The target was HPr from Actinomycetota, a small phosphocarrier protein of the bacterial sugar phosphotransferase system. Its site was a largely helical face, bordered by a strand and several loops, and the binder was an antibody Fv. All structures and binding effects described here were computed, and none was measured.

Target sequence: MPERRVTIGSTVGLHARPASIFVKAAAASPVPVTIGRPGGGQVDARSILAVLALGARYGEEVVLRAEGDGADSVLEELASLLAQDLDADR

Starting design: VH: QVQLVQSGAEVKKPGASVKVSCKAFGYTFNAHFIHWVRQAPGQGLEWVGSIIPTVGETKYAQKFQGRVTMTRDTSISTAYMELSRLRSDDTAVYYCARLQFKNNHLVFTVWGQGTMVTVSS VL: DIQMTQSPSSVSASVGDRVTIACRASQDISNNLNWYQQRPGKAPQLLIYAASTLQSGVPSRFSGSGSGTDFTLTINSLQPEDFATYYCQQSKFLPLTFGGGTKLEIK

Computed backbone of the complex, before any changes:
């Protein structure tokens, strides 16, 4: 199963607007995506409630997983999104 | 062959607008963000902004907020930057660049050839 | 915004010389520092990412070091094709910001 490890770049963590942008991008993806901590359980990246419950913080490493045609492209997009602090100066 | 191909040079008068296109080849357009960076003659590189192709979310450098609009058409793998109310100090080469997630780091791995925009009376 | 300060702004050197270029970030960016080479009339090209990792196809005479706020690009045994302008760039915070550039000229 393709996966990507990424360090959360958002200083507020995977909450509020960063989480909303991430979930929106995951929901627009052609394949299902899951997210979790290394060695932990994976949750549905298309679910805002599941992503908020995961509560990944700034500087934490998370694991993205996807399977199917286009999985690698989706994982690269979502990893890029998580690695940036997109909300830093809004 | 991964590449970004930009539209041709533009000459504009102060107060006009310019729209530069950037077409992606050789990769899945939605996989990477497109950033715009400009370079005035003899000067360094200045970040203008970025767009997330899948969702259209944009981020602009503060000095361009209100004058720049970045869009994309995912069906033709093309990003656009429009800069309005042009002034002479907007004269620059405008580059699009692909930001790639590479070994847990964000990197500009592919640059377009640049589009010269000249603003003169 | 993160200010990126490069020094020197220009350097004259001969083929075969060792050249060192410094880059300082205004706050801690860990190893989120990239180096680009730009030849006259061309787009920038990636040399080094993650402070010290050479991009595929880049000659081993290029090396990068540093972490936190202070970074260095070193070119060992300068070649004719290395005369260009070099930019550092931080990739941790938006807006992404570049150093002012270091122009490397033939002596």
């Amino acid at each position: 199963m393709p996966e990507r490890r990424v360090t959360i770049g958002s200083t507020v963590g995977l909450h509020a607007r960063p989480a909303s942008i991430f979930v929106k991008a995951a929901a627009a993806s052609p394949v299902p995506v899951t997210i979790g901590r290394p060695g932990g359980g994976q949750v549905d990246a298309r679910s805002i409630l599941a992503v908020l419950a995961l509560g990944a913080r700034y500087g934490e490493e998370v694991v993205l997983r996807a399977e199917g045609d286009g999985a690698d492209s989706v994982l690269e997009e979502l990893a890029s999104l998580l690695a940036q602090d997109l909300d830093a100066d809004r | 062959q991964v590449q970004l191909v930009q539209s041709g040079a533009e000459v504009k008068k102060p107060g006009a607008s310019v729209k530069v296109s950037c077409k992606a080849f050789g990769y899945t357009f939605n996989a990477h963000f497109i950033h715009w960076v400009r370079q005035a003659p003899g000067q360094g590189l200045e970040w203008v902004g970025s767009i997330i192709p899948t969702v259209g979310e944009t981020k602009y450098a503060q000095k361009f907020q209100g004058r720049v609009t970045m869009t994309r058409d995912t069906s033709i793998s093309t990003a656009y930057m429009e800069l309005s109310r042009l002034r002479s100090d907007d004269t620059a080469v405008y580059y699009c660049a692909r930001l790639q997630f590479k070994n847990n780091h964000l990197v500009f791995t592919v640059w377009g050839q640049g589009t010269m925009v000249t603003v003169s009376s | 915004d993160i200010q990126m300060t490069q020094s020197p702004s220009s350097v004259s050197a001969s083929v075969g010389d060792r050249v060192t270029i410094a880059c300082r970030a205004s706050q801690d960016i860990s190893n989120n520092l990239n180096w680009y080479q730009q030849r006259p009339g061309k787009a920038p090209q990636l040399l080094i990412y993650a402070a010290s990792t050479l991009q595929s196809g880049v000659p081993s005479r290029f090396s990068g070091s540093g972490s936190g706020t202070d970074f260095t690009l070193t070119i060992n045994s300068l070649q004719p094709e290395d005369f260009a302008t070099y930019y550092c760039q931080q990739s941790k915070f938006l807006p992404l910001t570049f150093g002012g550039g270091t122009k490397l000229e033939i002596k």

Numbering is sequential along each chain. Binder residues are marked VH or VL, and unmarked residues belong to the target. At the start, the three VH loops lay along the helix running from S73 to A83, with the second also reaching the helix around I21 and the third the strand at V6 and T7. VL met the loop residues Y58 and L86.

## Variant 1: VH N104->P

VH N104->P was predicted to impair binding severely. In the third VH loop, the asparagine had made hydrogen bonds to both the backbone and the side chain of T7; with proline, the binder could not be placed reliably. Proline cannot donate hydrogen bonds and restricts the backbone, so it may have both detached and distorted the loop. The start remained the running best.

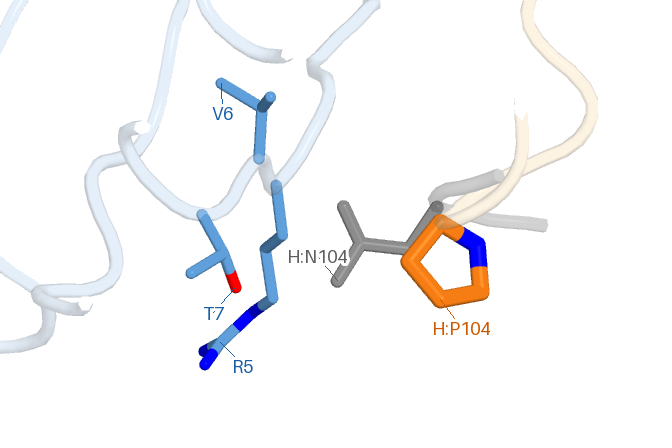
VH N104->P beside R5, V6 and T7, with the old side chain gray, the new one orange and target residues blue. Here and below, any dashes link polar atoms that lie close in one sampled model; only those that persist from model to model count as bonds in the text.

## Variant 2: VH F33->S

VH F33->S gave a predicted tighter binder than the running best and was carried forward. The phenylalanine, in the first VH loop, had rested against S80, L81 and Q84. Serine only grazed Q84, but VH I52 now settled against L81. The bulky ring may have kept the neighboring loop from seating well, so a residue with many contacts is not necessarily helping.

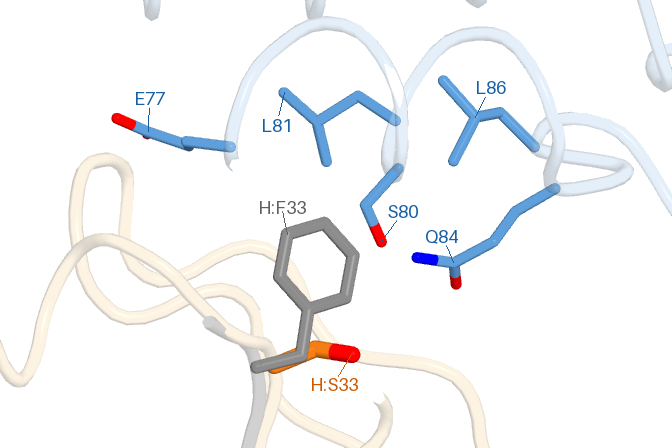
VH F33->S beside S80, L81 and Q84.

## Variant 3: VH H32->Y/VL K92->D

Upon VH H32->Y/VL K92->D, the complex was expected to form far less readily, and the pair was dropped. The histidine had leaned on E76, while the lysine, in the third VL loop, had brushed Y58. Afterward, no dependable binding arrangement emerged. Reversing a positive charge near the target's acidic tail could have been costly, but this variant alone could not separate the mutations.

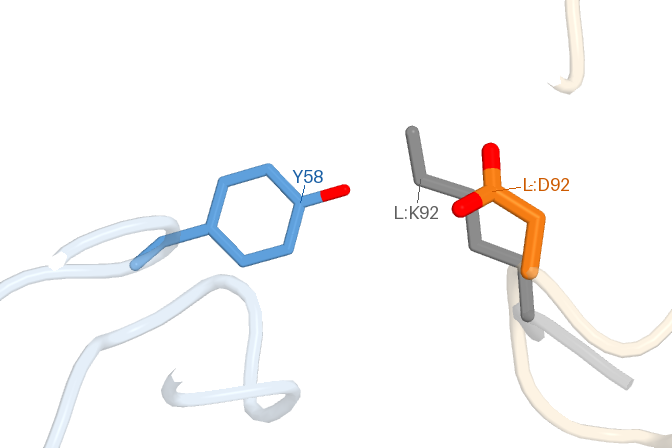
VL K92->D beside Y58, with the variant laid onto the earlier design's pose.

## Variant 4: VL N31->K/L94->I

VL N31->K/L94->I favored binding in the prediction, and both mutations joined the running best. VL position 31, in the first loop, made no lasting contact with either side chain, and isoleucine at VL 94 skimmed D85 and A88 just as leucine had. Added positive charge might suit an acidic target, but the contacts did not explain the gain or show which mutation supplied it.

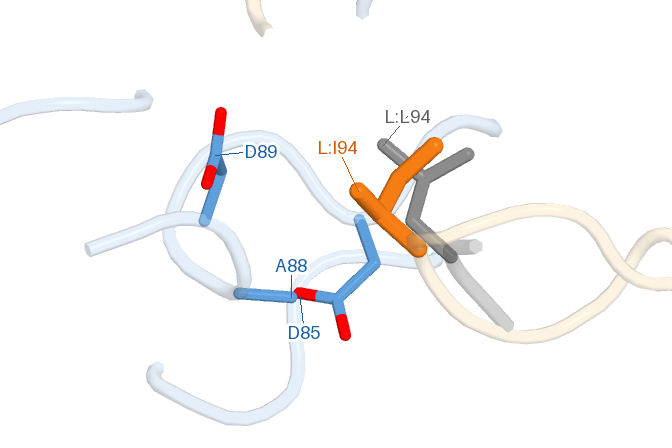
VL L94->I beside D85, A88 and D89.

## Variant 5: VL L96->Y

The computed effect of VL L96->Y was to strengthen binding, so it was kept. Leucine, in the third VL loop, had made no consistent contact. The longer tyrosine just reached Q84, and VH T54 gained close contact with E77. So light a touch suggested that some benefit was indirect, perhaps through the way the loops were supported.

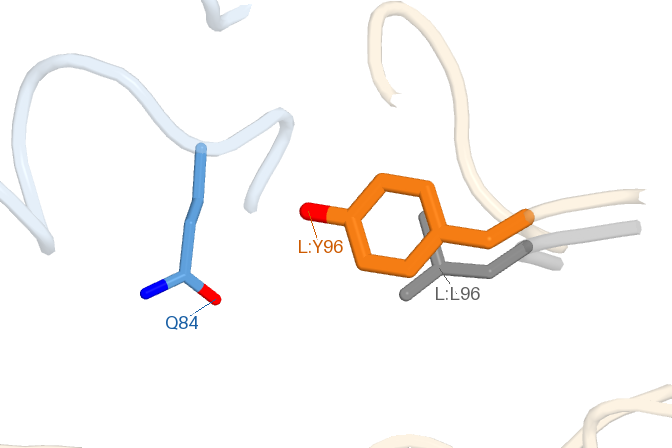
VL L96->Y beside Q84.

## Variant 6: VH I52->V/VL K92->M

With VH I52->V/VL K92->M, recognition of the target was predicted to deteriorate, and neither was kept. Valine, in the second VH loop, still met L81, but methionine lost the lysine's hydrogen bond to Y58 and scarcely reached it. VH T28 and VH A31 also left S73. The missing bond was a plausible cause, although the smaller valine could have contributed.

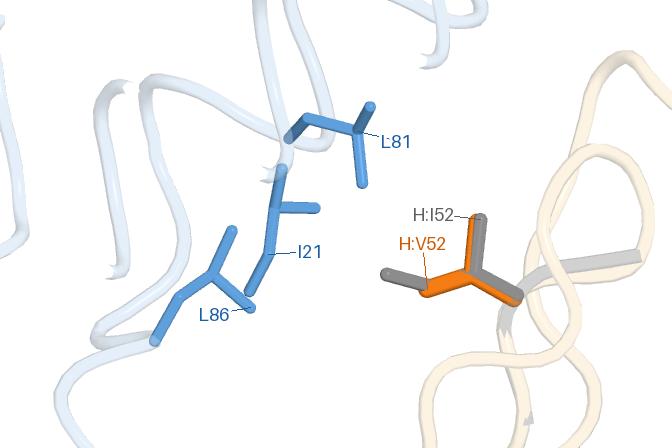
VH I52->V beside I21, L81 and L86.

## Variant 7: VH L106->Y

VH L106->Y meant a large predicted impairment and was discarded. Leucine, in the third VH loop, had fitted against A83 and Q84, whereas tyrosine left the binder without a convincing placement. The space at the end of this helix probably could not accommodate a longer, rigid ring.

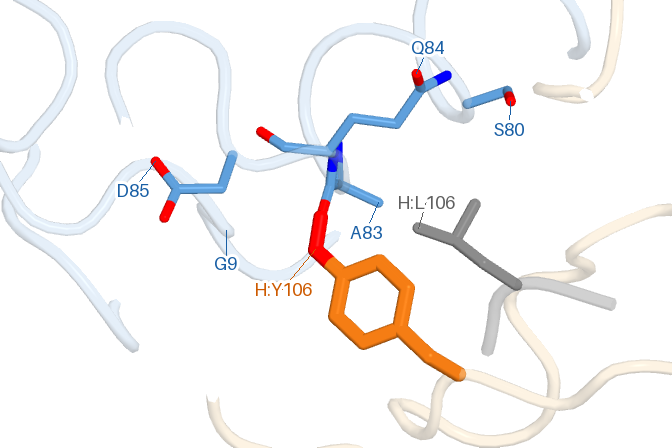
VH L106->Y beside S80, A83 and Q84.

## Variant 8: VH T54->V

VH T54->V produced a looser modelled binder than the running best and was set aside. Threonine, in the second VH loop, had pressed against E77 and hydrogen-bonded to it. Valine lay against A25 instead, and VH T28 and VH A31 lost S73. Because valine is similar in shape but has a methyl in place of the hydroxyl, the polar bond probably mattered.

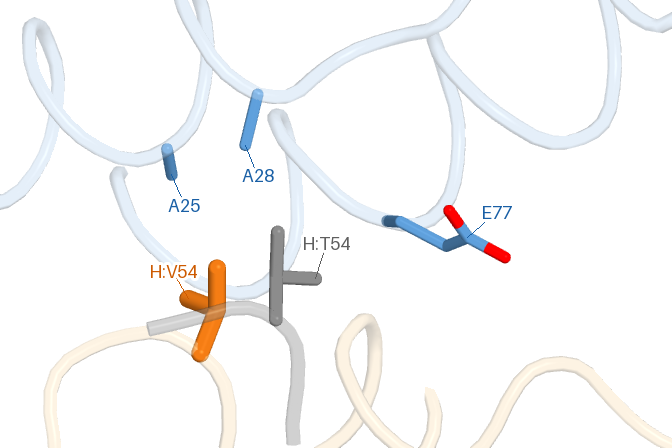
VH T54->V beside A25, A28 and E77.

## Variant 9: VH H32->Y

Upon VH H32->Y alone, the complex was predicted to form about as readily, and histidine stayed. Tyrosine kept the contact with E76 and added a hydrogen bond, perhaps offset by VH T54 easing away from E77. This tolerance pointed to VL K92->D as the likelier problem in variant 3, although the background had since changed.

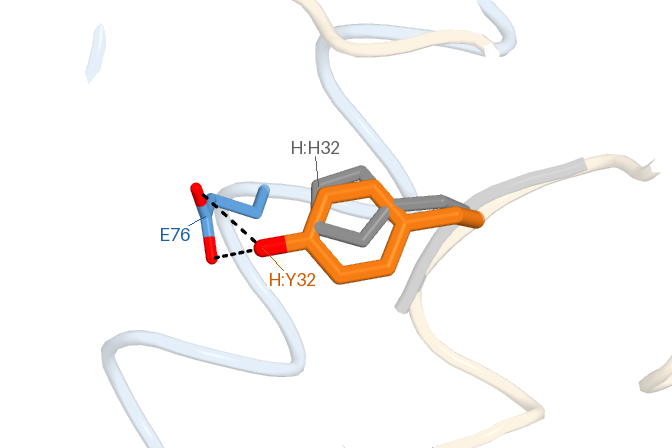
VH H32->Y beside E76.

## Variant 10: VH E57->D/F101->Y

VH E57->D/F101->Y had a roughly neutral influence on computed binding and was not adopted. Aspartate, in the second VH loop, stayed against I21 and formed a salt bridge with R17. Tyrosine, in the third, covered V6, A79, S80 and A83 as phenylalanine had.

Elsewhere, VH K59 met D87 and VH T54 shifted its packing from E77 to A25, while VH A31 left S73 and VH N104 lost its bond to the T7 backbone. Gains and losses may have cancelled.

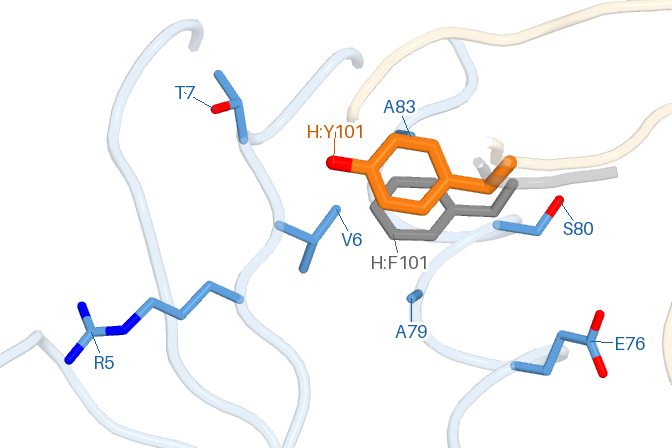
VH F101->Y beside V6, A79, S80 and A83.

## Variant 11: VH A31->V

VH A31->V left predicted binding about as it was, so alanine remained. In the first VH loop, valine held the contact with S73 and extended to E76, but VH T28 no longer rested on S73, nor VH T54 on E77. The extra bulk seemed merely to redistribute contact along the helix.

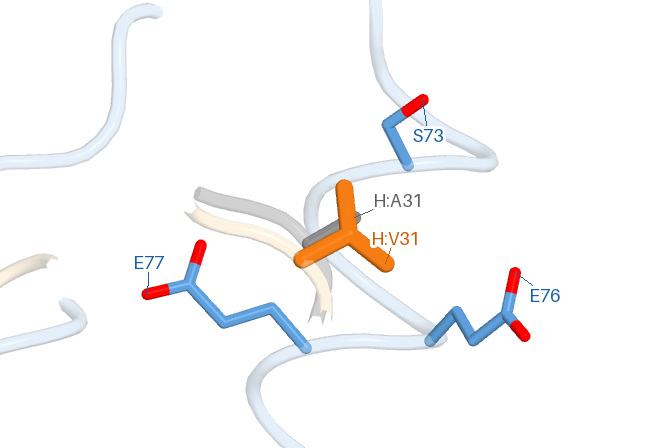
VH A31->V beside S73, E76 and E77.

## Variant 12: VL F93->Y

With VL F93->Y, recognition was expected to continue essentially unaltered, and the running best stood. Either ring, in the third VL loop, lay against T11. Tyrosine added a hydrogen bond to Y58, while VH T54 traded packing on E77 for A25. A new hydrogen bond may earn little when its partners must give up water to form it.

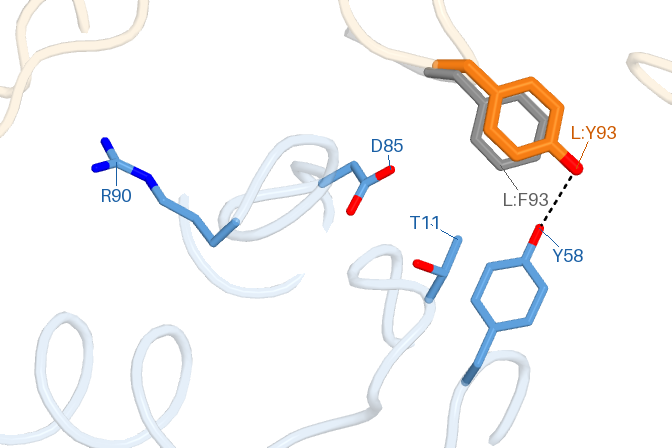
VL F93->Y beside T11, Y58, D85 and R90.

## Variant 13: VL F93->S

VL F93->S was a predicted wash and was not retained. Serine gave up the ring's contact with T11 and only brushed D85. That such a small residue served about equally well suggested that aromatic packing here contributed little.

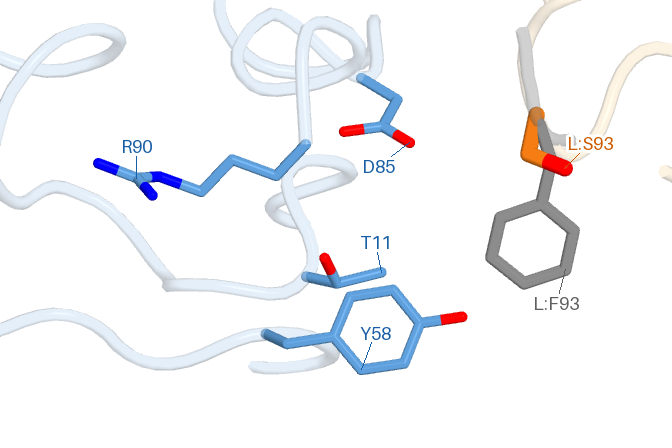
VL F93->S beside T11, Y58, D85 and R90.

## Variant 14: VL F93->Y/I94->V

VL F93->Y/I94->V yielded a binder modelled to be about as tight as the running best, which stayed in place. Tyrosine again kept T11 and bonded to Y58. Valine preserved isoleucine's faint contact with D85 but not R90, and VH K59 lost both its packing against L86 and its bond to that residue's backbone. These changes were apparently minor or compensating.

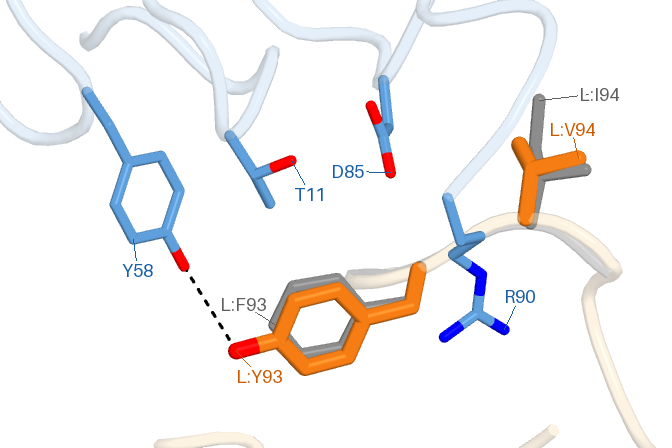
VL F93->Y/I94->V beside T11, Y58, D85 and R90.

## Variant 15: VH F101->P

Upon VH F101->P, the complex was predicted to form far less readily, and the mutation was rejected. Phenylalanine had bridged V6 on the strand and A79, S80 and A83 on the helix. Proline reached only S80, and VH T28 and VH A31 came away from S73. Uncovering this mostly nonpolar patch probably hurt, and proline may also have bent the loop.

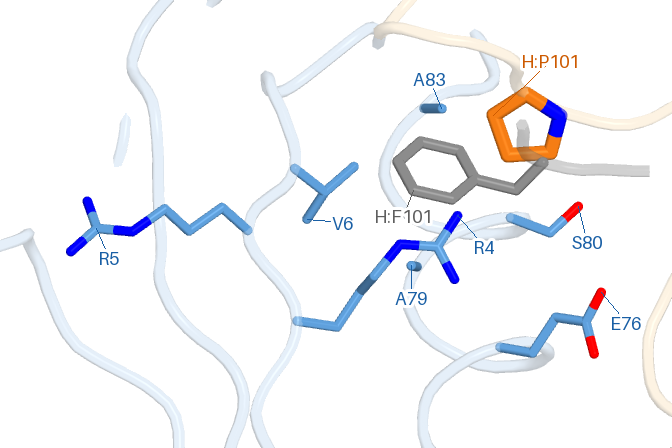
VH F101->P beside V6, A79, S80 and A83.

## The final design and the target's preferences

The overall best was variant 5, which carried VH F33->S and VL N31->K/L94->I/L96->Y. It was predicted to bind far better than the start, with a confidently modelled interface.

Final design: VH: QVQLVQSGAEVKKPGASVKVSCKAFGYTFNAHSIHWVRQAPGQGLEWVGSIIPTVGETKYAQKFQGRVTMTRDTSISTAYMELSRLRSDDTAVYYCARLQFKNNHLVFTVWGQGTMVTVSS VL: DIQMTQSPSSVSASVGDRVTIACRASQDISKNLNWYQQRPGKAPQLLIYAASTLQSGVPSRFSGSGSGTDFTLTINSLQPEDFATYYCQQSKFIPYTFGGGTKLEIK

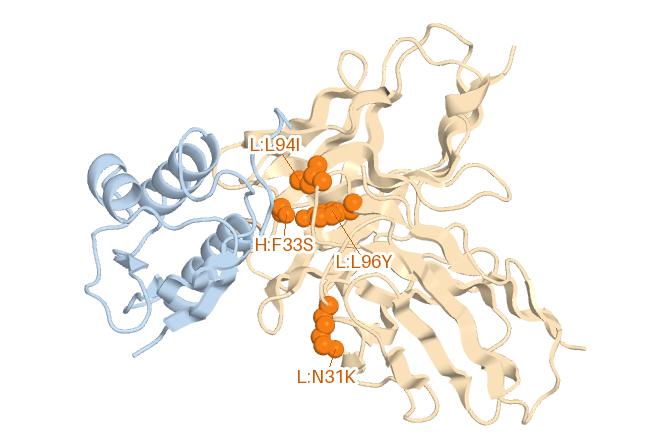
The whole final complex, with the target pale blue, the binder pale orange and side chains that differ from the start as orange spheres.

The predictions favored an interface carried mainly by VH: an aromatic ring at VH 101 between strand and helix, leucine at VH 106 against A83 and Q84, and hydrogen-bonding side chains at VH 104 for T7 and VH 54 for E77. They preferred a small residue at VH 33, with aliphatic VH I52 meeting L81, and tyrosine at VL 96. Support for lysine at VL 92, facing Y58, and for VL K31 with VL I94 came only from paired mutations.

VH 31, VH 32 and VL 93 tolerated substitution without predicted gain. The changes to avoid were proline at VH 101 or VH 104, a bulky ring at VH 106, loss of the hydroxyl at VH 54 and, probably, a negative charge at VL 92.